The target is a bacterial DUF1844 domain-containing protein.

Target sequence: MVEGKSNQESKVYTQTFLGLVQSIAAAGMAQLGKMANPVTGKVEKNLEQAQSSIAMLEMLKAKTKSNLDKNEETVLDTVLTNLRLNFVEEAKKSQEKPSKSEDTKKEPAKEKDAKSEQG

Starting minibinder: DEIEKIIKAFANELEFMRAFYGKEIKETGGDPKVVKRVTRILKAFVDLFKDVIEDLLKEEEKKNN

Predicted starting complex, target first:
């Protein structure tokens, strides 16, 4: 058991790396509206910030290339896949919901529409 | 500016991490082991930020040269 210091340093690096990944991923999920933002206490969506969180993890992956063990790489890839899927899902909803939300513009058009269809 | 967007993104993330881990520190009564772990994670995040900014500044320098 002469390897304790070296093994302990590796364990600390892994714990730190996974903690960093987890916190960026948590921020991304909060920004996708999947959990409450601990800063505001609200469930809010900010797709631009969510995209930035994904980009941070991509940058982290690039800068740690060749330095990750199997577990670290798997966790990071899994987190990225999950965030990307949720981002696409929320981007899709945002695109659909703004189109339907423009029904407030249709209130004036509704008045026009009523006139036109009477004719 | 792209560098300004990246700085804002890191600042927002740091604020999130502070609140996220601040809750854990509070719930554990400021356990020194938890504080030490969180400190290492925050330092690692700062290191990532510095490395990203250095790369972006090198790219900006190439554009201007």
């Amino acid at each position: 058991m002469v390897e304790g210091k070296s093994n302990q340093e590796s364990k600390v690096y892994t714990q730190t790396f996974l903690g960093l990944v987890q916190s960026i991923a948590a921020a991304g999920m909060a920004q996708l509206g999947k959990m409450a933002n601990p800063v505001t206490g609200k469930v809010e969506k900010n797709l631009e910030q969510a995209q930035s969180s994904i980009a941070m993890l991509e940058m982290l992956k690039a800068k740690t290339k060749s330095n990750l063990d199997k577990n670290e790489e798997t966790v990071l890839d899994t987190v990225l896949t999950n965030l990307r899927l949720n981002f696409v899902e929320e981007a899709k909803k945002s695109q659909e919901k703004p189109s339907k939300s423009e029904d407030t513009k249709k209130e004036p058009a509704k008045e026009k529409d009523a006139k036109s269809e009477q004719g | 500016d792209e560098i300004e967007k990246i700085i804002k993104a890191f600042a927002n993330e740091l604020e999130f991490m502070r609140a996220f881990y601040g809750k854990e520190i509070k719930e554990t009564g400021g356990d020194p082991k938890v504080v030490k772990r969180v400190t290492r994670i925050l330092k690692a995040f700062v290191d990532l930020f510095k490395d990203v900014i250095e790369d972006l500044l090198k790219e900006e320098e190439k554009k201007n040269n």

Every structure and every effect on binding we discuss comes from computation, not from experiment.

## Mutant 1: positions 13 and 48

We begin with Glu13→Gln + Leu48→Phe in the binder, a pair predicted to improve binding. Gln13 stays against the target's Ile24 and Met56, while its hydrogen bond moves from the backbone of Ile24 to that of Ser23. Where leucine reaches only target Leu60, Phe48 also covers Met56, Met59 and Lys63. A broad ring and the removal of a charge may both suit this greasy surface. This mutant becomes our template, the best design so far and the base for further edits.

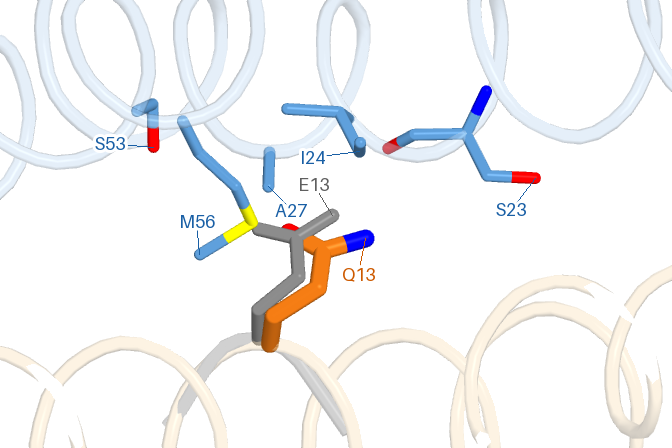
Glu13→Gln is shown near target Ser23, Ile24 and Met56, with the old side chain gray, the new one orange and target residues blue. These views use one predicted model apiece and draw its polar contacts as dashes; the text goes by what most predictions agree on, which may be fewer bonds.

## Mutant 2: positions 48 and 52

Phe48→Trp + Val52→Trp is predicted to impair binding. Both tryptophans lie against target Met56 and Met59, but neither keeps the contact with Lys63, and the binder's Phe10 loses those methionines. The bigger rings may be crowding out a neighbor, and we keep the template.

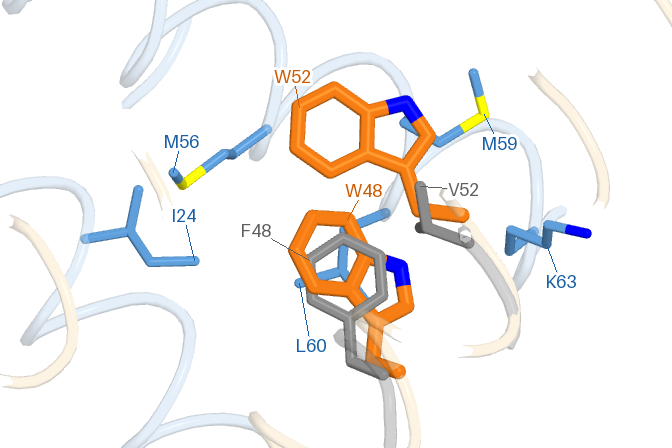
Phe48→Trp + Val52→Trp appears with target Met56, Met59, Leu60 and Lys63.

## Mutant 3: positions 15, 40, 52 and 55

Together, Glu15→Arg + Arg40→Lys + Val52→Asn + Asp55→Ser are computed to be unfavorable. Arg15 and Lys40 retain their target partners, Val39 and Val12. Asn52, however, lets go of target Met59, and Ser55 gives up the salt bridge to Lys63, so these two edits are the likelier causes.

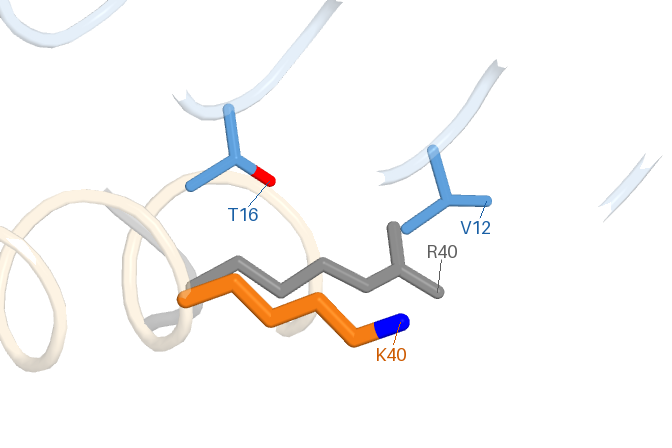
Arg40→Lys is drawn beside target Val12 and Thr16.

## Mutant 4: positions 20 and 46

Next comes Phe20→Met + Val46→Glu, which is predicted to boost binding. On the binder's first helix, position 20 trades target Pro38, in a loop, for the helical Ser23. Position 46, on the second helix, has no lasting target contact before or after. Flexible methionine may fit more easily than the ring, though we cannot separate the edits. Both enter the template.

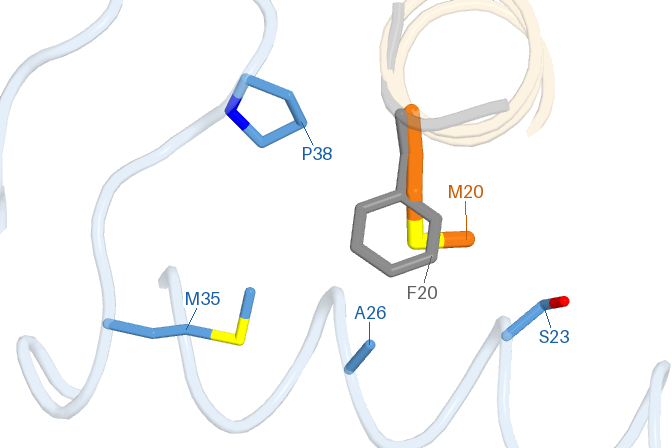
Phe20→Met is seen with target Ser23, Ala26, Met35 and Pro38.

## Mutant 5: positions 9 and 51

With Ala9→Met + Asp51→Glu, predicted binding is essentially unchanged. Alanine only grazes target Ser52 and Met56, whereas methionine rests against both. Glu51 still touches target Lys63 but loses the salt bridge. A gain and a loss may cancel, and the template stands.

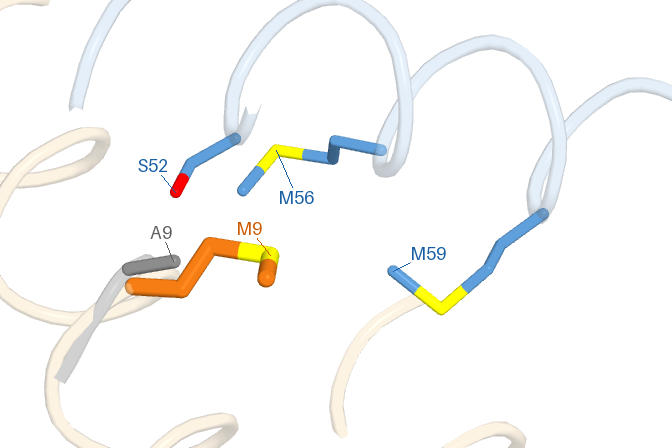
Ala9→Met is shown with target Ser52, Met56 and Met59.

## Mutant 6: positions 15 and 17

Glu15→Asp + Met17→Phe is predicted to diminish binding. The shorter Asp15 hardly reaches target Val39. The binder's new Phe17 keeps target Ser23 and adds Leu20, but its Phe10 slips off target Met59. The added contact apparently does not repay the losses.

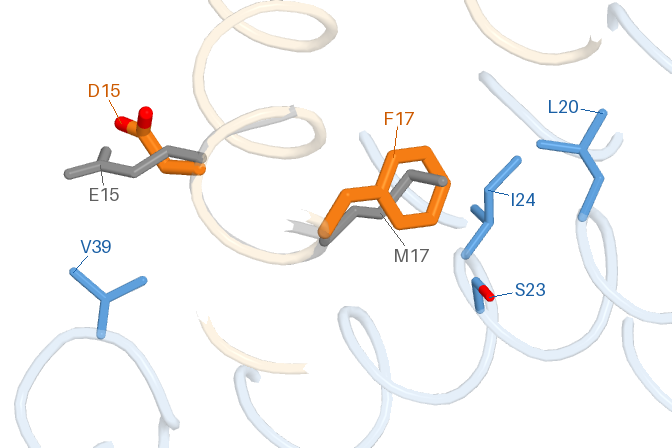
Glu15→Asp + Met17→Phe appears beside target Leu20, Ser23, Ile24 and Val39.

## Mutant 7: positions 19 and 55

Now take Ala19→Arg + Asp55→Ala, computed to be strongly unfavorable. In the template, Ala19 sits against the target loop at Pro38 and Val39, and Asp55 pairs with target Lys63. The mutant cannot be placed reliably, so we have no new contacts to read. Crowding at the loop and the missing charge pair are both plausible causes.

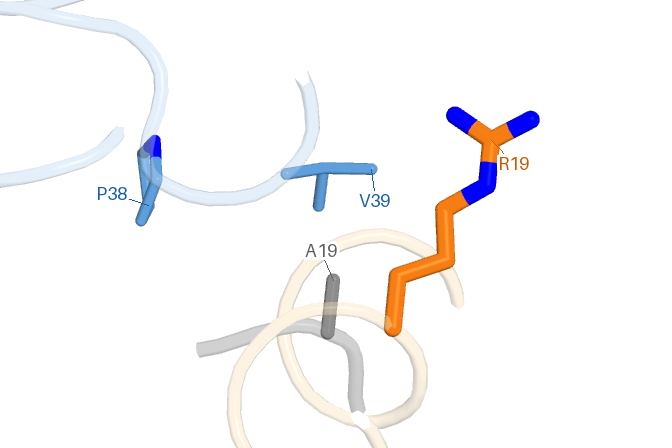
Ala19→Arg is drawn with target Pro38 and Val39.

## Mutant 8: positions 16 and 55

The pair Phe16→Tyr + Asp55→Trp is predicted to impair binding. Tyr16 gains target Gln31 and a hydrogen bond to Asn37, but leaves Ala26 and Ala30. Trp55 finds no stable partner in place of the salt bridge, and binder Val52 also loses target Lys63. A new hydrogen bond, then, need not mean a net gain.

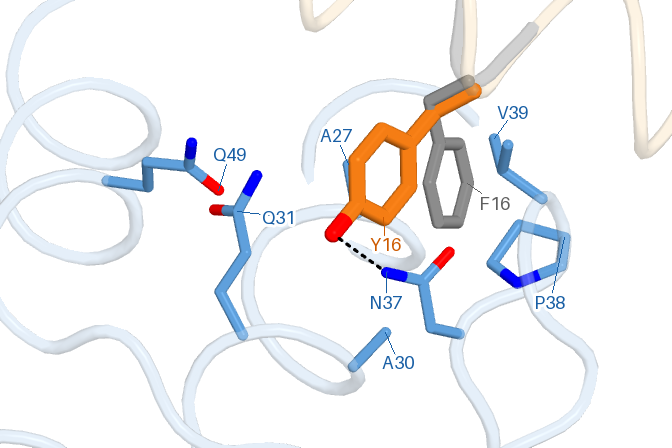
Phe16→Tyr is seen among target Ala27, Ala30, Gln31, Asn37 and Pro38.

## Mutant 9: positions 10 and 55

Phe10→Leu + Asp55→Glu is computed to be unfavorable. Leu10 holds target Met56 but not Met59. The binder's Phe49 moves onto both methionines, while its Phe48 loses Met56. Glu55 preserves the salt bridge to target Lys63, yet binder Asp51 loses its own. Even conservative edits seem able to unsettle their neighbors.

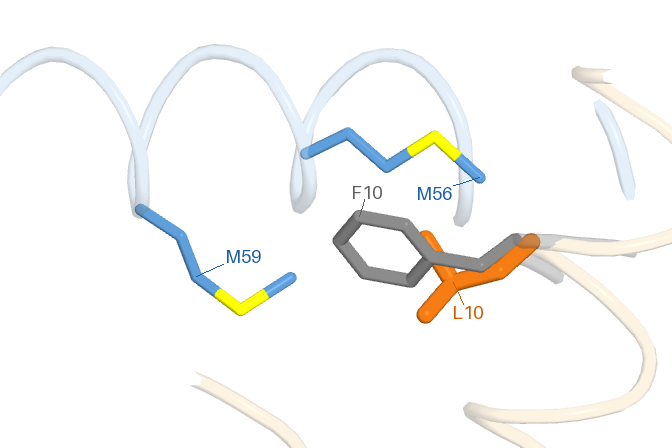
Phe10→Leu is shown beside target Met56 and Met59.

## Mutant 10: positions 15 and 17

Glu15→Arg + Met17→His leaves predicted binding about where it is. Arg15 keeps target Val39, and His17 stays on target Ser23, taking over the backbone hydrogen bond from binder Gln13. Gln13 turns to target Ser53, and binder Asn12 bonds to target Gln49, while binder Ile41 loses target Leu20. It looks like an even trade, and we adopt neither edit.

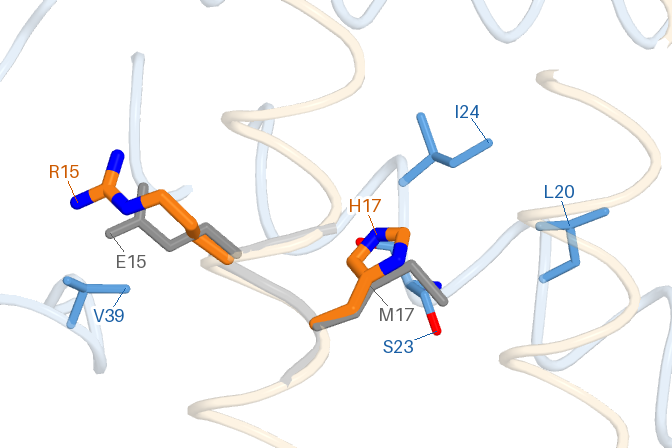
Glu15→Arg + Met17→His appears with target Leu20, Ser23, Ile24 and Val39.

## Mutant 11: positions 10 and 21

Phe10→Ala + Tyr21→Ala is predicted to diminish binding sharply. Ala10 loses target Met59 and merely brushes Met56, and Ala21 lacks tyrosine's hydrogen bond to target Ser23. The binder's Phe16 and Phe48 also lose target Ala26 and Met56, respectively. New hydrogen bonds to target Gln49 and Ser53 appear to be poor compensation for the missing rings.

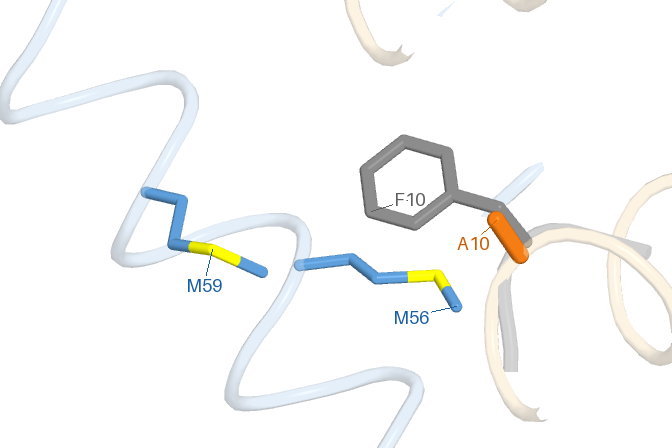
Phe10→Ala is drawn next to target Met56 and Met59.

## Mutant 12: positions 16 and 48

We turn to Phe16→Leu + Phe48→Trp, predicted to impair binding. Leu16 keeps target Ala27 and Pro38 but misses Ala26 and Ala30. Trp48 retains phenylalanine's partners and adds target Ile24, yet the binder's Val52 and Asp55 disengage from target Lys63. One side chain may be too small and the other too large.

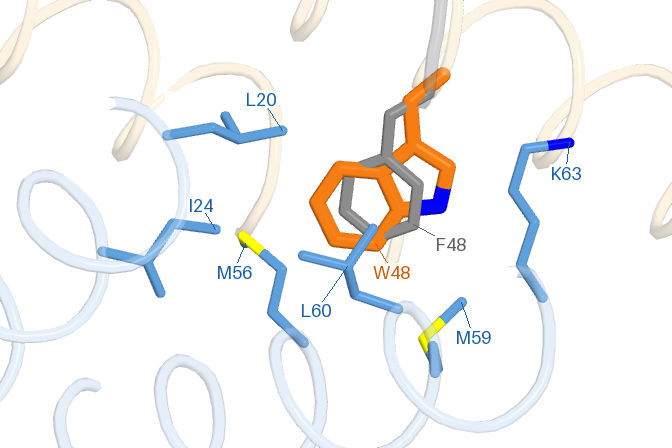
Phe48→Trp is seen with target Ile24, Met56, Met59, Leu60 and Lys63.

## Mutant 13: positions 13 and 15

Gln13→His + Glu15→Lys is computed to be roughly neutral. Like glutamine, His13 touches target Ile24 and Met56 and bonds to Ser23, although binder Tyr21 loses its bond to that serine. Lys15 still meets target Val39, suggesting that reach matters more than charge there. The template stays.

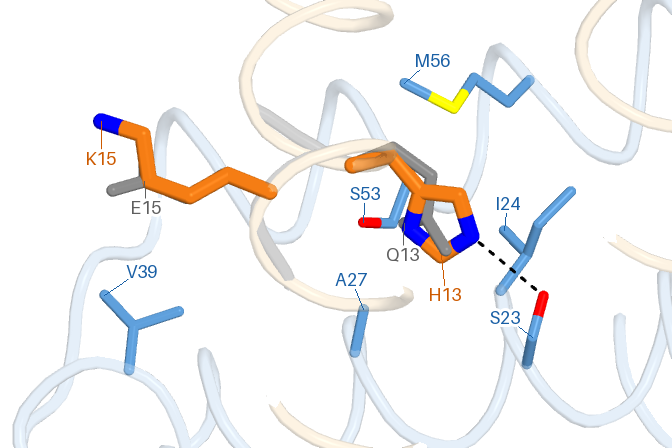
Gln13→His + Glu15→Lys is shown with target Ser23, Ile24, Val39 and Met56.

## Mutant 14: positions 13 and 21

The combination Gln13→Phe + Tyr21→Phe is predicted to impair binding severely. Both template side chains hydrogen-bond to target Ser23, which a phenylalanine ring cannot do in the same way. Losing these polar anchors is a reasonable explanation, but no trustworthy model of the complex emerges to check it against.

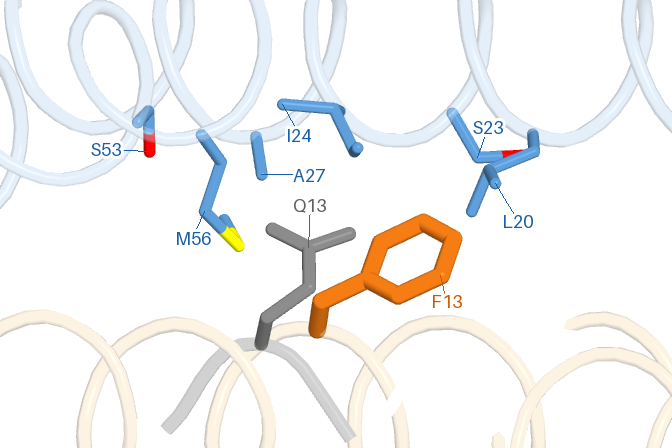
Gln13→Phe appears among target Leu20, Ser23, Ile24 and Met56.

## Mutant 15: positions 12 and 48

Asn12→Gln + Phe48→Gln is computed to be highly unfavorable. Gln12 turns a glancing contact with target Gln49 into a hydrogen bond. Gln48 keeps only target Leu60, abandoning Met56, Met59 and Lys63, and binder Val52 loses that lysine too. Uncovering the hydrophobic patch probably outweighs the polar gain.

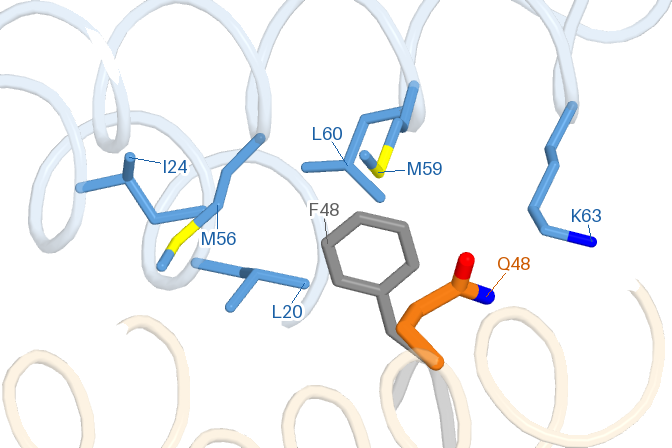
Phe48→Gln is drawn with target Met56, Met59, Leu60 and Lys63.

## Mutant 16: positions 10 and 21

Here we have Phe10→Lys + Tyr21→Trp, predicted to diminish binding greatly. The binder's placement is too uncertain to give contacts. Reasoning from the template, lysine would bring a charge to target Met56 and Met59, and tryptophan would add bulk while removing the hydroxyl that bonds to target Ser23.

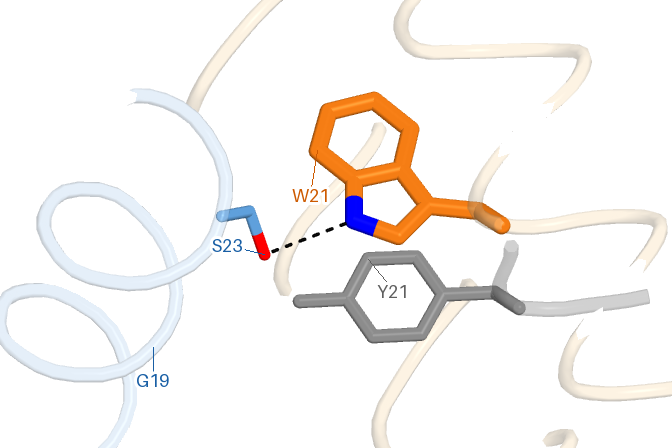
Tyr21→Trp is seen beside target Gly19 and Ser23.

## Mutant 17: positions 1, 6, 9 and 51

Asp1→Asn + Ile6→Thr + Ala9→Met + Asp51→Glu is predicted to improve binding. Met9 lies across target Ser52, Met56 and now Met59, which binder Phe10 gives up. Glu51 again touches target Lys63 without a salt bridge. These two edits alone are neutral in mutant 5, so Asn1, Thr6 or both seem to matter. Neither position steadily touches the target before or after, so the contacts do not tell us how. All four edits join the template.

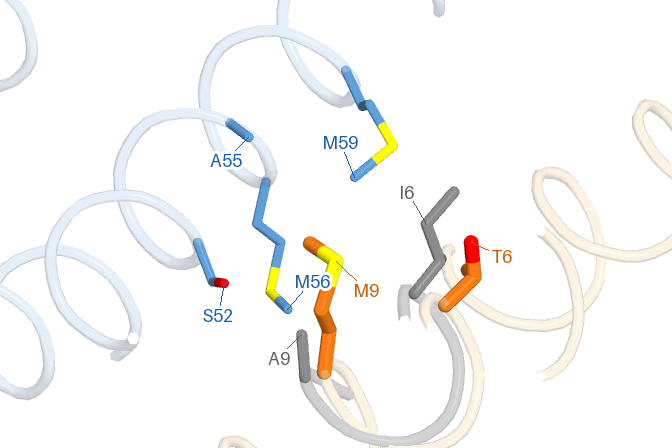
Ile6→Thr + Ala9→Met is shown with target Ser52, Ala55, Met56 and Met59.

## Mutant 18: positions 16 and 44

Phe16→Trp + Ala44→Leu is computed to be unfavorable. Trp16 exchanges target Ala26 for Gln31, and Leu44 settles against target Thr16, Phe17 and Leu20, a surface alanine only skims. Despite further gains nearby, binder Gln13 loses its bond to target Ser23, and binder Glu15 leaves target Val39. The extra bulk may shift the first helix.

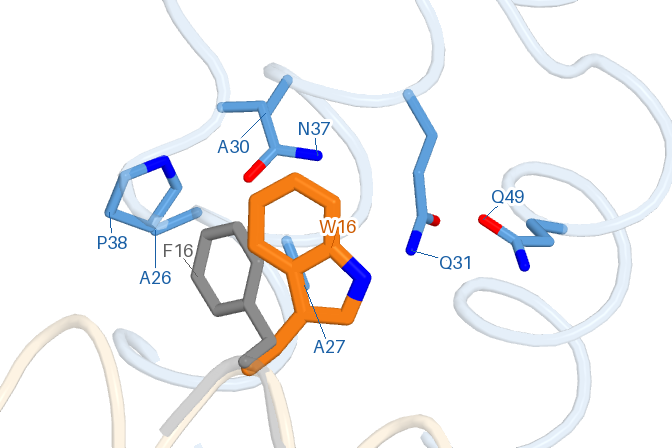
Phe16→Trp appears among target Ala26, Ala27, Ala30, Gln31 and Pro38.

## Mutant 19: positions 10, 19, 21 and 51

The set Phe10→Ile + Ala19→Gln + Tyr21→Ile + Glu51→Phe is predicted to impair binding drastically. In the template, these positions meet target Met56, the Pro38 and Val39 loop, Ser23 and Lys63, respectively. With so much altered and no dependable structure, we cannot single out a cause.

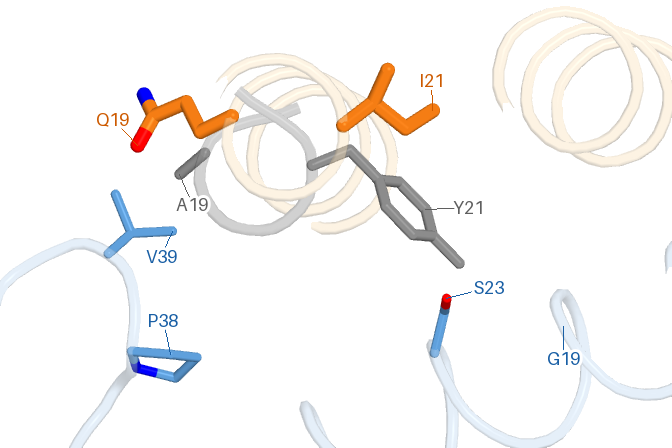
Ala19→Gln + Tyr21→Ile is drawn with target Gly19, Ser23, Pro38 and Val39.

## What the target wants

The best design overall is mutant 17, predicted to bind far better than the start. It carries Asp1→Asn + Ile6→Thr + Ala9→Met + Glu13→Gln + Phe20→Met + Val46→Glu + Leu48→Phe + Asp51→Glu.

Final sequence: NEIEKTIKMFANQLEFMRAMYGKEIKETGGDPKVVKRVTRILKAFEDFFKEVIEDLLKEEEKKNN

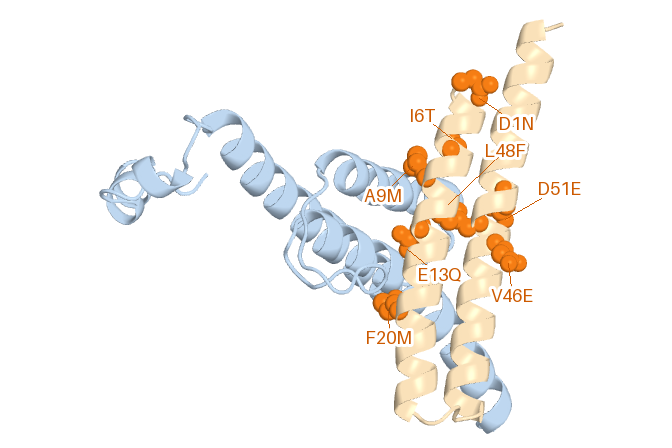
The whole final complex has the target in pale blue and the binder in pale orange, with side chains that differ from the start as orange spheres.

Because every mutant combines edits, our lessons about single positions are inferences. The predictions favor hydrophobic cover over target Met56, Met59 and Leu60, supplied by the binder's Phe10 and Phe48 with Met9 and Val52 alongside. At the target's alanine-rich stretch and nearby loop, they favor phenylalanine at binder position 16, a small residue at 19 and a long side chain of either charge at 15.

Around target Ser23, they favor hydrogen bonding from glutamine or histidine at binder position 13, together with tyrosine at 21 and methionine at 20. The binder's Ile41 and Phe45 cover target Leu20, though neither is varied here, and its Asp55 supplies the salt bridge to target Lys63.

The predictions argue against replacing the binder's Phe10, Phe16, Tyr21 or Asp55, enlarging Ala19, or putting tryptophan or glutamine at 48. They favor a snug fit over extra bulk or new hydrogen bonds that come at the expense of hydrophobic contact.